# Side-chain edits in a nanobody designed against a *Sutterella* HigA antidote protein

The binder covers a largely hydrophobic surface of helices and connecting loops, with a few charged residues along its edge. This surface belongs to a HigA family addiction module antidote protein from *Sutterella*, and the binder is a 121-residue nanobody. All structures and binding outcomes here come from computation rather than experiment.

Target sequence: MAQQNKGKGRSRRSGSGSTKGQNTLQHPGAVLAQILEDTPTALAAKWFSLSEAELLAVLEGRAPMTAAMAQQAGAVFGTGSAPWLEMQSAWDAAHAETNAPQH

Starting binder sequence: EVQLVESGGGLVQPGGSLTLSCAASGSTVSFYEMAWYRQAPGKKRELVAGIAYNGARFYMDSVKGRFTISRDNAKNSVYLQMNSLRAEDTAVYYCTASRVDAPTLATSDYWGQGTLVTVSS

The predicted pose of the binder on its target:
Amino acid sequence: MAQQNKGKGRSRRSGSGSTKGQNTLQHPGAVLAQILEDTPTALAAKWFSLSEAELLAVLEGRAPMTAAMAQQAGAVFGTGSAPWLEMQSAWDAAHAETNAPQH
Amino acid sequence: EVQLVESGGGLVQPGGSLTLSCAASGSTVSFYEMAWYRQAPGKKRELVAGIAYNGARFYMDSVKGRFTISRDNAKNSVYLQMNSLRAEDTAVYYCTASRVDAPTLATSDYWGQGTLVTVSS
């Protein structure tokens, strides 16, 4: 993983180092939670025009990331909506088929 | 790769104002979410204000109405205008640049070295 390369030699993303967040079966809310690690939930909820409870449900994988959220994430983070939508679709497909236990 | 250098910190009385500047080099600020964080002694670093990739601005509640973040692409710089300063605003302020890579959604974060703001009663 590319480390940050400046400042105090300390990344906001901690070294952290564990980059396990790139597996293909993550709920997009889990990735969003990693990105928002240092952002208060109340503030992030404003970005998505959601209540905190609605945002938390998505971050915790209890509700889907909607197309509107994917569009907003795409705009806020500069990714476009497609990666977010694709990740939710993959999650939905995995839940339509019974997933093997995971640890 | 972007390098960030903050300036404009100093000592100010309560109710006063300061403008912090963040000069970027190595890349263009418009490619990033740009933000200011602050850290007071003994406290956890906290997000103060930011400008999202699409230009939307956001603020923590305690500074809303007093602080204004702005971006000047021609100067490749970001600013934090701080008005009505209070003792609780005393902290080291850091400029940050963040990018989320598509399609991996991996993140890269870059930090300046910080500029000290002291609000003395």

Numbering is sequential along each chain and follows no antibody scheme. Residues belong to the binder unless assigned to the target. Each trial modifies the best design so far, the incumbent, and is compared with it.

## Trial 1: tyrosine 53 to arginine, phenylalanine 58 to valine, leucine 105 to serine

In the variant combining these edits, predicted recognition of the target is poorer. In the starting CDR2, Tyr53 forms a backbone hydrogen bond with target Val76 and lies against target Phe77 and Gly78, while Phe58 covers target Leu43 and Trp47. In CDR3, Leu105 sits among target Val31, Thr79, Pro83, Trp84 and Met87. The variant cannot be placed reliably on the target. Lost hydrophobic packing is a plausible cause, but no single edit can be blamed. The starting design stays.

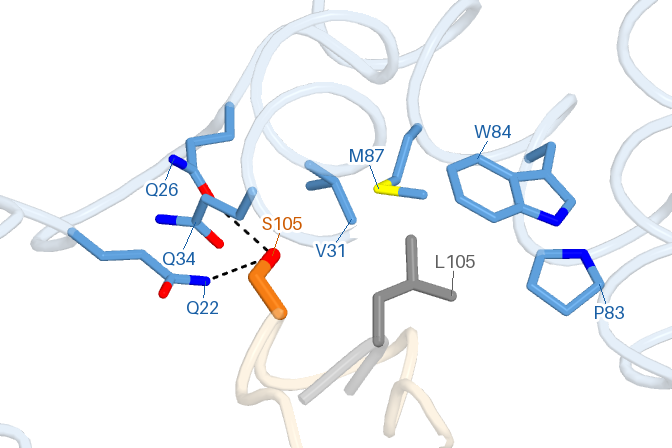
Leucine 105 to serine, with the old side chain gray, the new one orange and target residues, including Val31, Trp84 and Met87, blue. These views use one predicted model apiece and draw its polar contacts as dashes; only those that persist from model to model count as bonds in the text.

## Trial 2: serine 98 to lysine

In silico, the serine 98 to lysine variant's affinity improves over the incumbent's. Ser98 in CDR3 has no stable contact, whereas the longer lysine hydrogen-bonds to the backbone of target Ile35, which may explain the gain. As the binder shifts, Met60 meets target Pro40, Leu47 leaves target Thr39, and Asn54 loses its backbone hydrogen bond with target Ala75. Lys98 is carried forward.

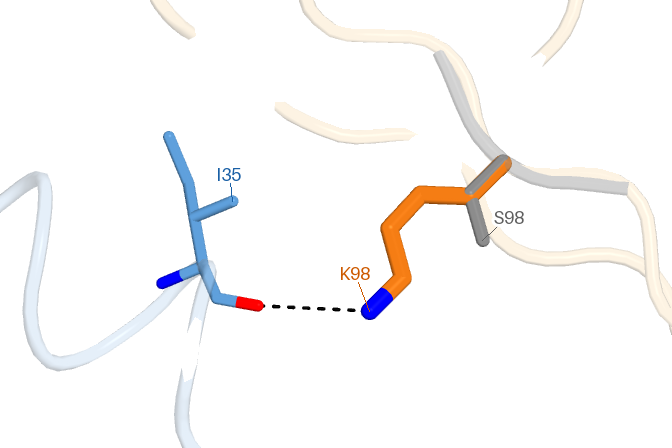
Serine 98 to lysine beside target Ile35, with the old binder overlaid on the new pose.

## Trial 3: glutamate 33 to methionine

Glutamate 33 to methionine is predicted to make the binder more potent than the incumbent at binding the target. Glu33 in CDR1 only grazes target Phe77, but methionine rests against both that ring and target Trp47. A flexible, nonpolar chain probably suits these aromatic neighbours better than a carboxylate, which is costly to remove from water. The pose adjusts, restoring the bond between Asn54 and target Ala75. Met33 is kept.

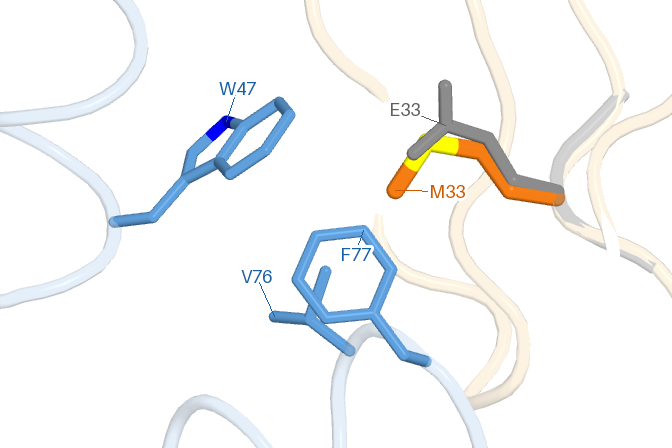
Glutamate 33 to methionine near target Trp47, Val76 and Phe77, with the old binder overlaid on the new pose.

## Trial 4: alanine 102 to leucine

In the alanine 102 to leucine variant, modelled recognition of the target is far poorer. Ala102 in CDR3 touches target Thr79; leucine keeps that contact and adds target Pro83. The contacts do not explain the loss, although an accompanying shift suggests that the added bulk is hard to accommodate. Ala102 stays.

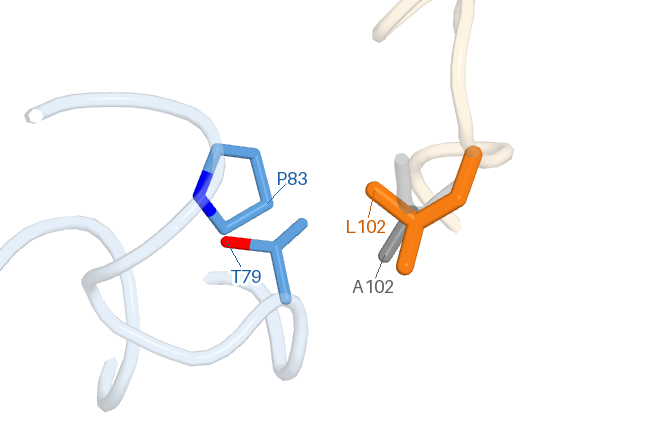
Alanine 102 to leucine, with target Thr79 and Pro83.

## Trial 5: lysine 98 to isoleucine

The lysine 98 to isoleucine variant's computed affinity declines relative to the incumbent's. Lysine lies against target Ile35 and hydrogen-bonds to its backbone, while isoleucine finds no lasting partner. The binder moves, separating Leu47, Phe58 and Val100 from target Pro40, Leu43 and Ile35, respectively. Together with the serine result, this suggests that the position benefits from both reach and a hydrogen-bond donor. Lys98 remains.

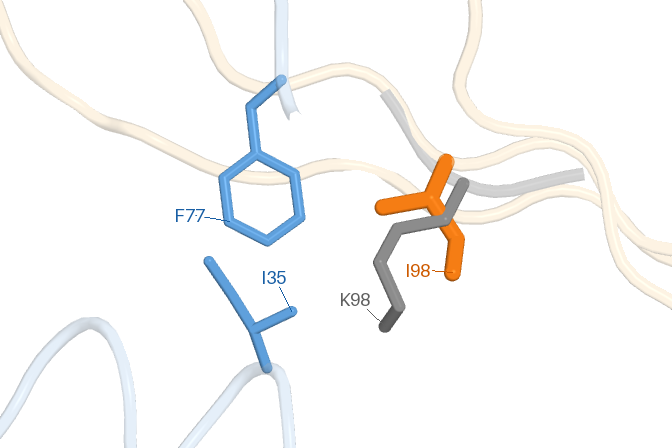
Lysine 98 to isoleucine, with target Ile35 and Phe77.

## Trial 6: phenylalanine 58 to tryptophan

Phenylalanine 58 to tryptophan is expected to leave the binder less potent at binding than the incumbent. Both rings contact target Leu43 and Trp47, but the pose changes and Lys98 loses its hydrogen bond to target Ile35. The larger indole may displace the binder at the expense of a contact elsewhere. The edit is dropped.

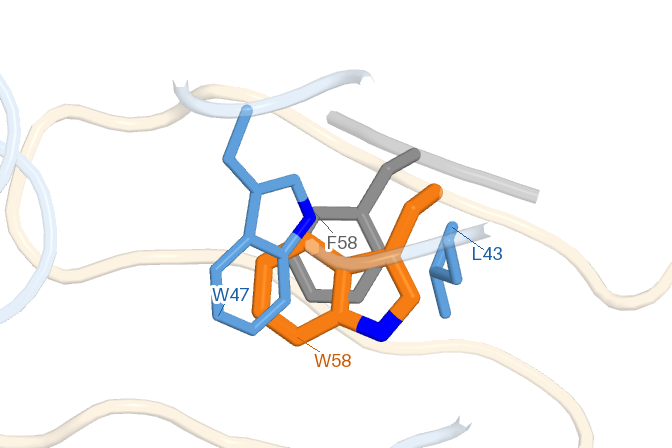
Phenylalanine 58 to tryptophan, with target Leu43 and Trp47.

## Trial 7: asparagine 54 to glycine

In the asparagine 54 to glycine variant, predicted recognition is much poorer. Asn54 in CDR2 rests on target Ala75 and shares a backbone hydrogen bond with it. Glycine preserves the bond but loses the packing, and the binder shifts. The missing side chain and a more flexible loop may both contribute. Asn54 is retained.

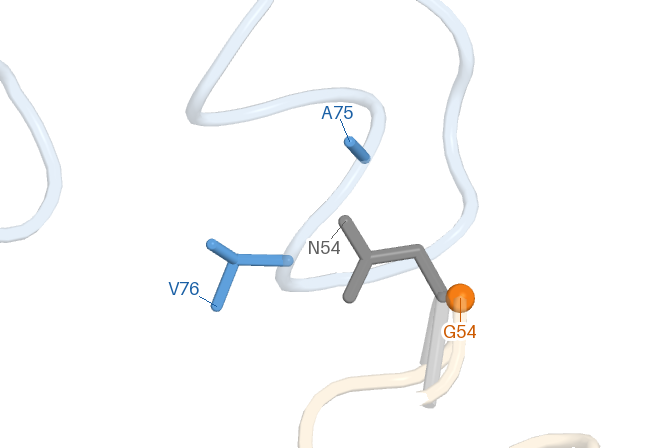
Asparagine 54 to glycine, with target Ala75 and Val76.

## Trial 8: tyrosine 53 to arginine, phenylalanine 58 to methionine, valine 100 to leucine

In silico, this triple variant's affinity falls below the incumbent's. Arg53 keeps tyrosine's backbone bond to target Val76 and its contacts with target Phe77 and Gly78. Met58 retains target Leu43 and Trp47 and adds target Lys46. In CDR3, Leu100 retains target Ile35, Phe77 and Thr79 and adds target Trp84. In the altered pose, Leu47 trades target Pro40 for Thr39. These contacts do not account for the decline, and the edits' effects cannot be separated. None is kept.

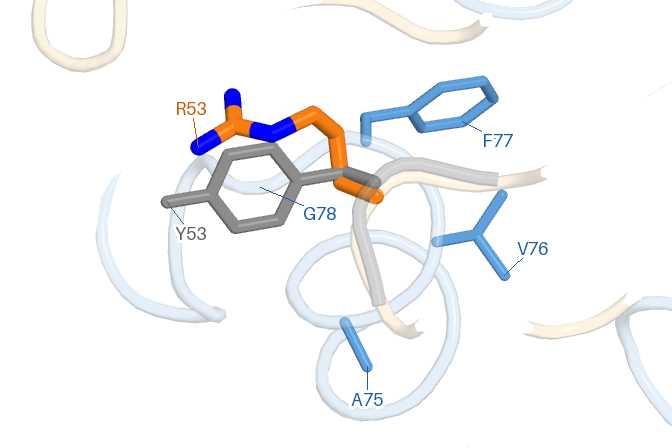
Tyrosine 53 to arginine, with target Ala75, Val76, Phe77 and Gly78.

## Trial 9: leucine 105 to tyrosine

Leucine 105 to tyrosine is predicted to render the binder far less potent at binding than the incumbent. Tyrosine still touches target Pro83 and Met87 but gives up target Val31, Thr79 and Trp84. The binder shifts, and Val100 reaches target Trp84 instead. The rigid, hydroxyl-bearing ring probably cannot settle into this mostly nonpolar pocket as leucine does. Leu105 stays.

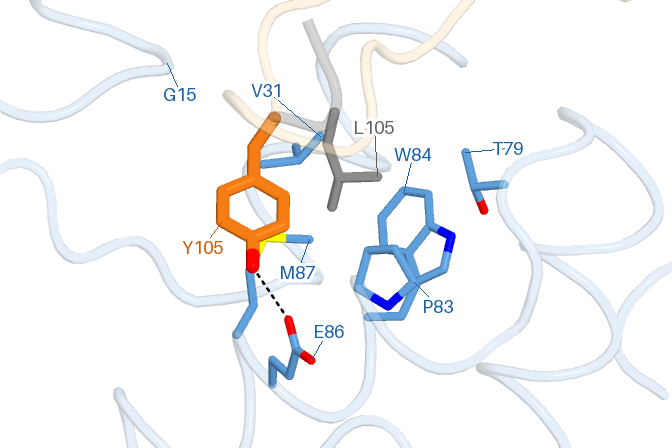
Leucine 105 to tyrosine, with target residues including Val31, Thr79, Pro83, Trp84 and Met87.

## Trial 10: aspartate 109 to arginine

In the aspartate 109 to arginine variant, computed recognition of the target is better. Asp109 in CDR3 has no persistent contact, whereas arginine forms a salt bridge with target Glu37. The pose changes, bringing Tyr32 against target Ile35, Phe77 and Thr79. Leu47 leaves target Pro40, Asn54 loses its bond to target Ala75, and Asp61 loses its salt bridge with target Lys46. A long, positive side chain beside the acidic target loop plausibly helps outweigh these losses. Arg109 is carried forward.

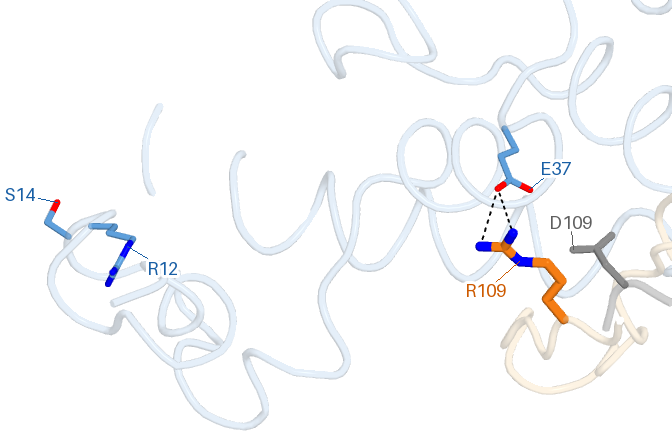
Aspartate 109 to arginine, with target Arg12, Ser14 and Glu37.

## Trial 11: asparagine 54 to lysine

The asparagine 54 to lysine variant's modelled affinity drops far below the incumbent's. Asn54 now contacts target Ala75 and Val76, with a backbone hydrogen bond to the latter. Lysine keeps only the contact with target Ala75, suggesting that a long, charged chain fits this close approach poorly. Tyr32 loses its new contacts, while Val100 regains target Ile35 and Phe77, and Leu105 regains target Val31. The edit is discarded.

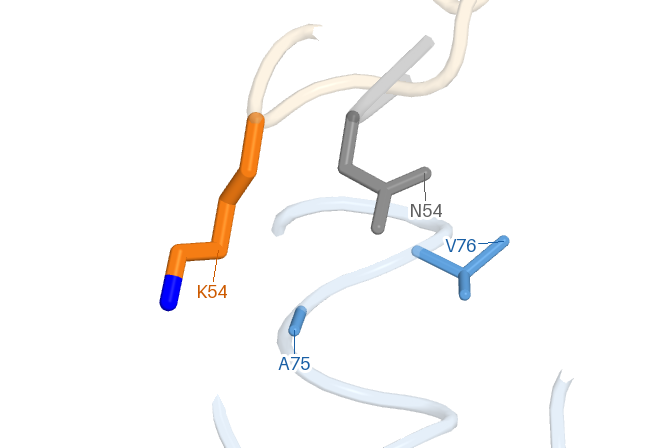
Asparagine 54 to lysine, with target Ala75 and Val76.

## Trial 12: asparagine 54 to arginine

Asparagine 54 to arginine is expected to make binding much weaker than the incumbent's. Arginine keeps neither asparagine's packing against target Ala75 and Val76 nor its backbone bond. The binder moves, with the same changes at Tyr32, Val100 and Leu105 as in the lysine variant. Alongside glycine and lysine, this points to a preference for a compact side chain that can still pack. Asn54 remains.

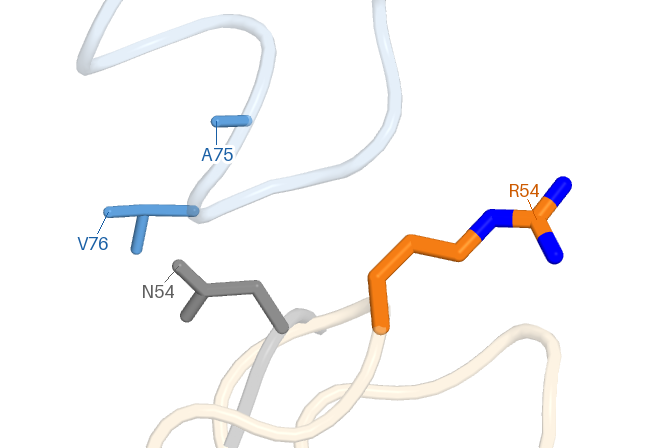
Asparagine 54 to arginine, with target Ala75 and Val76.

## Trial 13: alanine 52 to leucine, alanine 56 to leucine, leucine 105 to methionine

In the variant with these three edits, predicted recognition is better. In CDR2, Leu52 keeps alanine's contact with target Val76 and extends to target Trp47, which position 56 touches both before and after. Met105 retains target Thr79, Pro83, Trp84 and Met87 and also reaches target Val31. Elsewhere, Val100 regains target Ile35, Tyr32 loses its packing, and Lys64 approaches the like-charged target Lys46. Fuller hydrophobic coverage may explain the gain, though no edit can be credited alone. All three are kept.

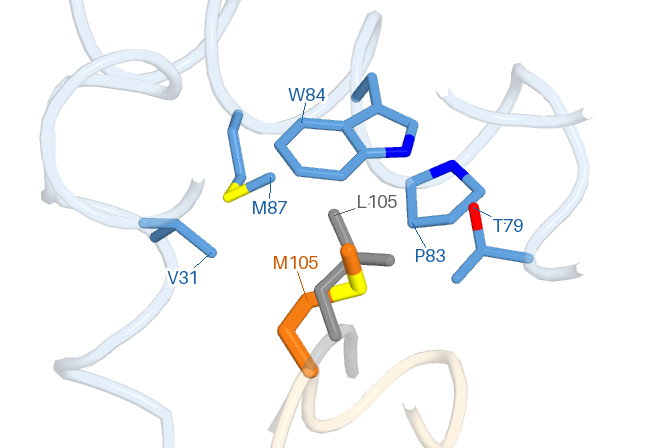
Leucine 105 to methionine, with target Val31, Thr79, Pro83, Trp84 and Met87.

## Trial 14: proline 103 to leucine

In silico, the proline 103 to leucine variant's affinity is on par with the incumbent's. Pro103 in CDR3 only brushes target Pro83, and leucine makes no consistent contact, so the position appears peripheral. Thr107 gains a contact with target Ile35 without evident benefit. The incumbent keeps Pro103.

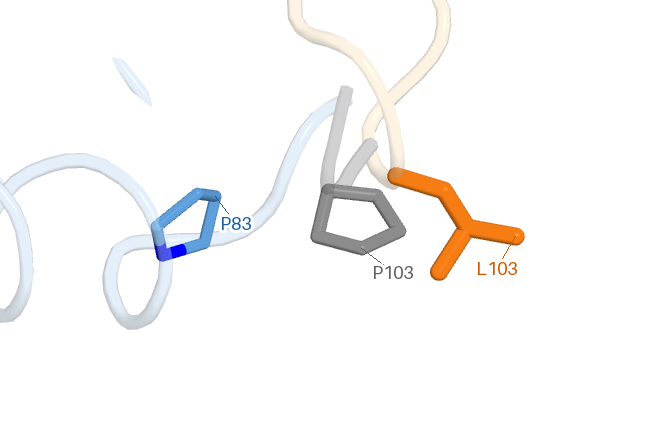
Proline 103 to leucine, with target Pro83.

## Trial 15: leucine 52 to tryptophan

Leucine 52 to tryptophan is predicted to render the binder less potent at binding than the incumbent. Tryptophan keeps target Trp47 and Val76 and adds target Ile35 and Phe77. Leu47 meets target Asp38, and Lys64 moves away from target Lys46. These seemingly favorable changes leave the decline unexplained, although crowding by the indole is possible. Leu52 stays.

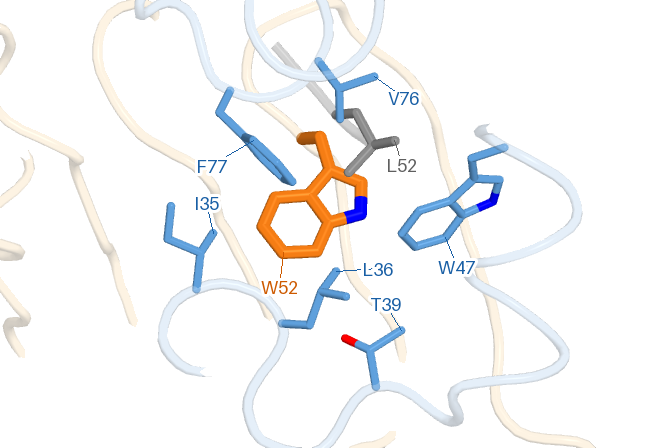
Leucine 52 to tryptophan, with target residues including Ile35, Trp47, Val76 and Phe77.

## Trial 16: phenylalanine 58 to proline

In the phenylalanine 58 to proline variant, modelled recognition is intact, about equal to the incumbent's. Proline touches target Leu43 and Trp47, as phenylalanine does. Asn54 recovers its backbone bond with target Ala75, and salt bridges form from Asp61 to target Lys46 and from Arg109 to target Asp38. An aromatic ring seems dispensable here, though these polar gains may offset its removal. Phe58 is retained.

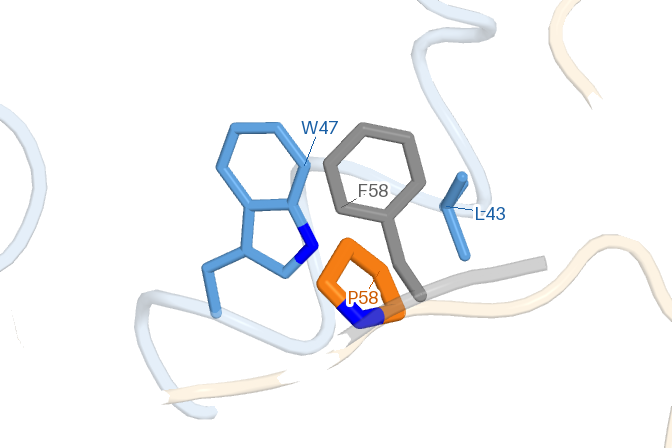
Phenylalanine 58 to proline, with target Leu43 and Trp47.

## The final design

The best design overall comes from trial 13 and is predicted to bind far better than the start. It carries glutamate 33 to methionine, alanine 52 to leucine, alanine 56 to leucine, serine 98 to lysine, leucine 105 to methionine and aspartate 109 to arginine. Its interface is modelled with confidence.

Final binder sequence: EVQLVESGGGLVQPGGSLTLSCAASGSTVSFYMMAWYRQAPGKKRELVAGILYNGLRFYMDSVKGRFTISRDNAKNSVYLQMNSLRAEDTAVYYCTAKRVDAPTMATSRYWGQGTLVTVSS

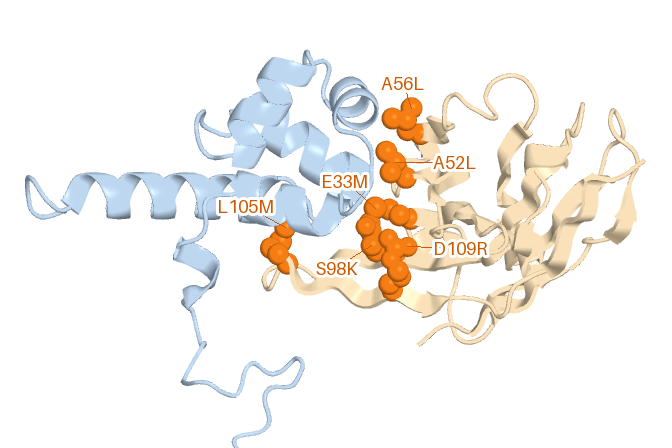
The whole final complex, with the target pale blue, the binder pale orange and side chains that differ from the start as orange spheres.

## What this target wants from a binder

The predictions favor flexible, medium-sized nonpolar side chains over the hydrophobic surface. Met33, Leu52 and Leu56 together cover target Trp47, Val76 and Phe77, while methionine or leucine at 105 fits the pocket around target Trp84. Phenylalanine and proline at 58 serve about equally against target Leu43 and Trp47.

Where the chains approach closely, the predictions favor compact residues: Asn54 against target Ala75 and Val76, and Ala102 against target Thr79. Tyr53 adds a backbone hydrogen bond to target Val76. At the acidic edge, long positive side chains are preferred. Lys98 and Arg109 both pair with target Glu37 in the final model, and Lys98 also bonds to the backbone of target Ile35.

The predictions argue against tryptophan at 52 or 58, glutamate at 33, serine or isoleucine at 98, and aspartate at 109. They weigh most heavily against tyrosine at 105, leucine at 102, and glycine, lysine or arginine at 54. Touching more of the target is an unreliable guide, since several larger side chains gain neighbours while predicted binding weakens.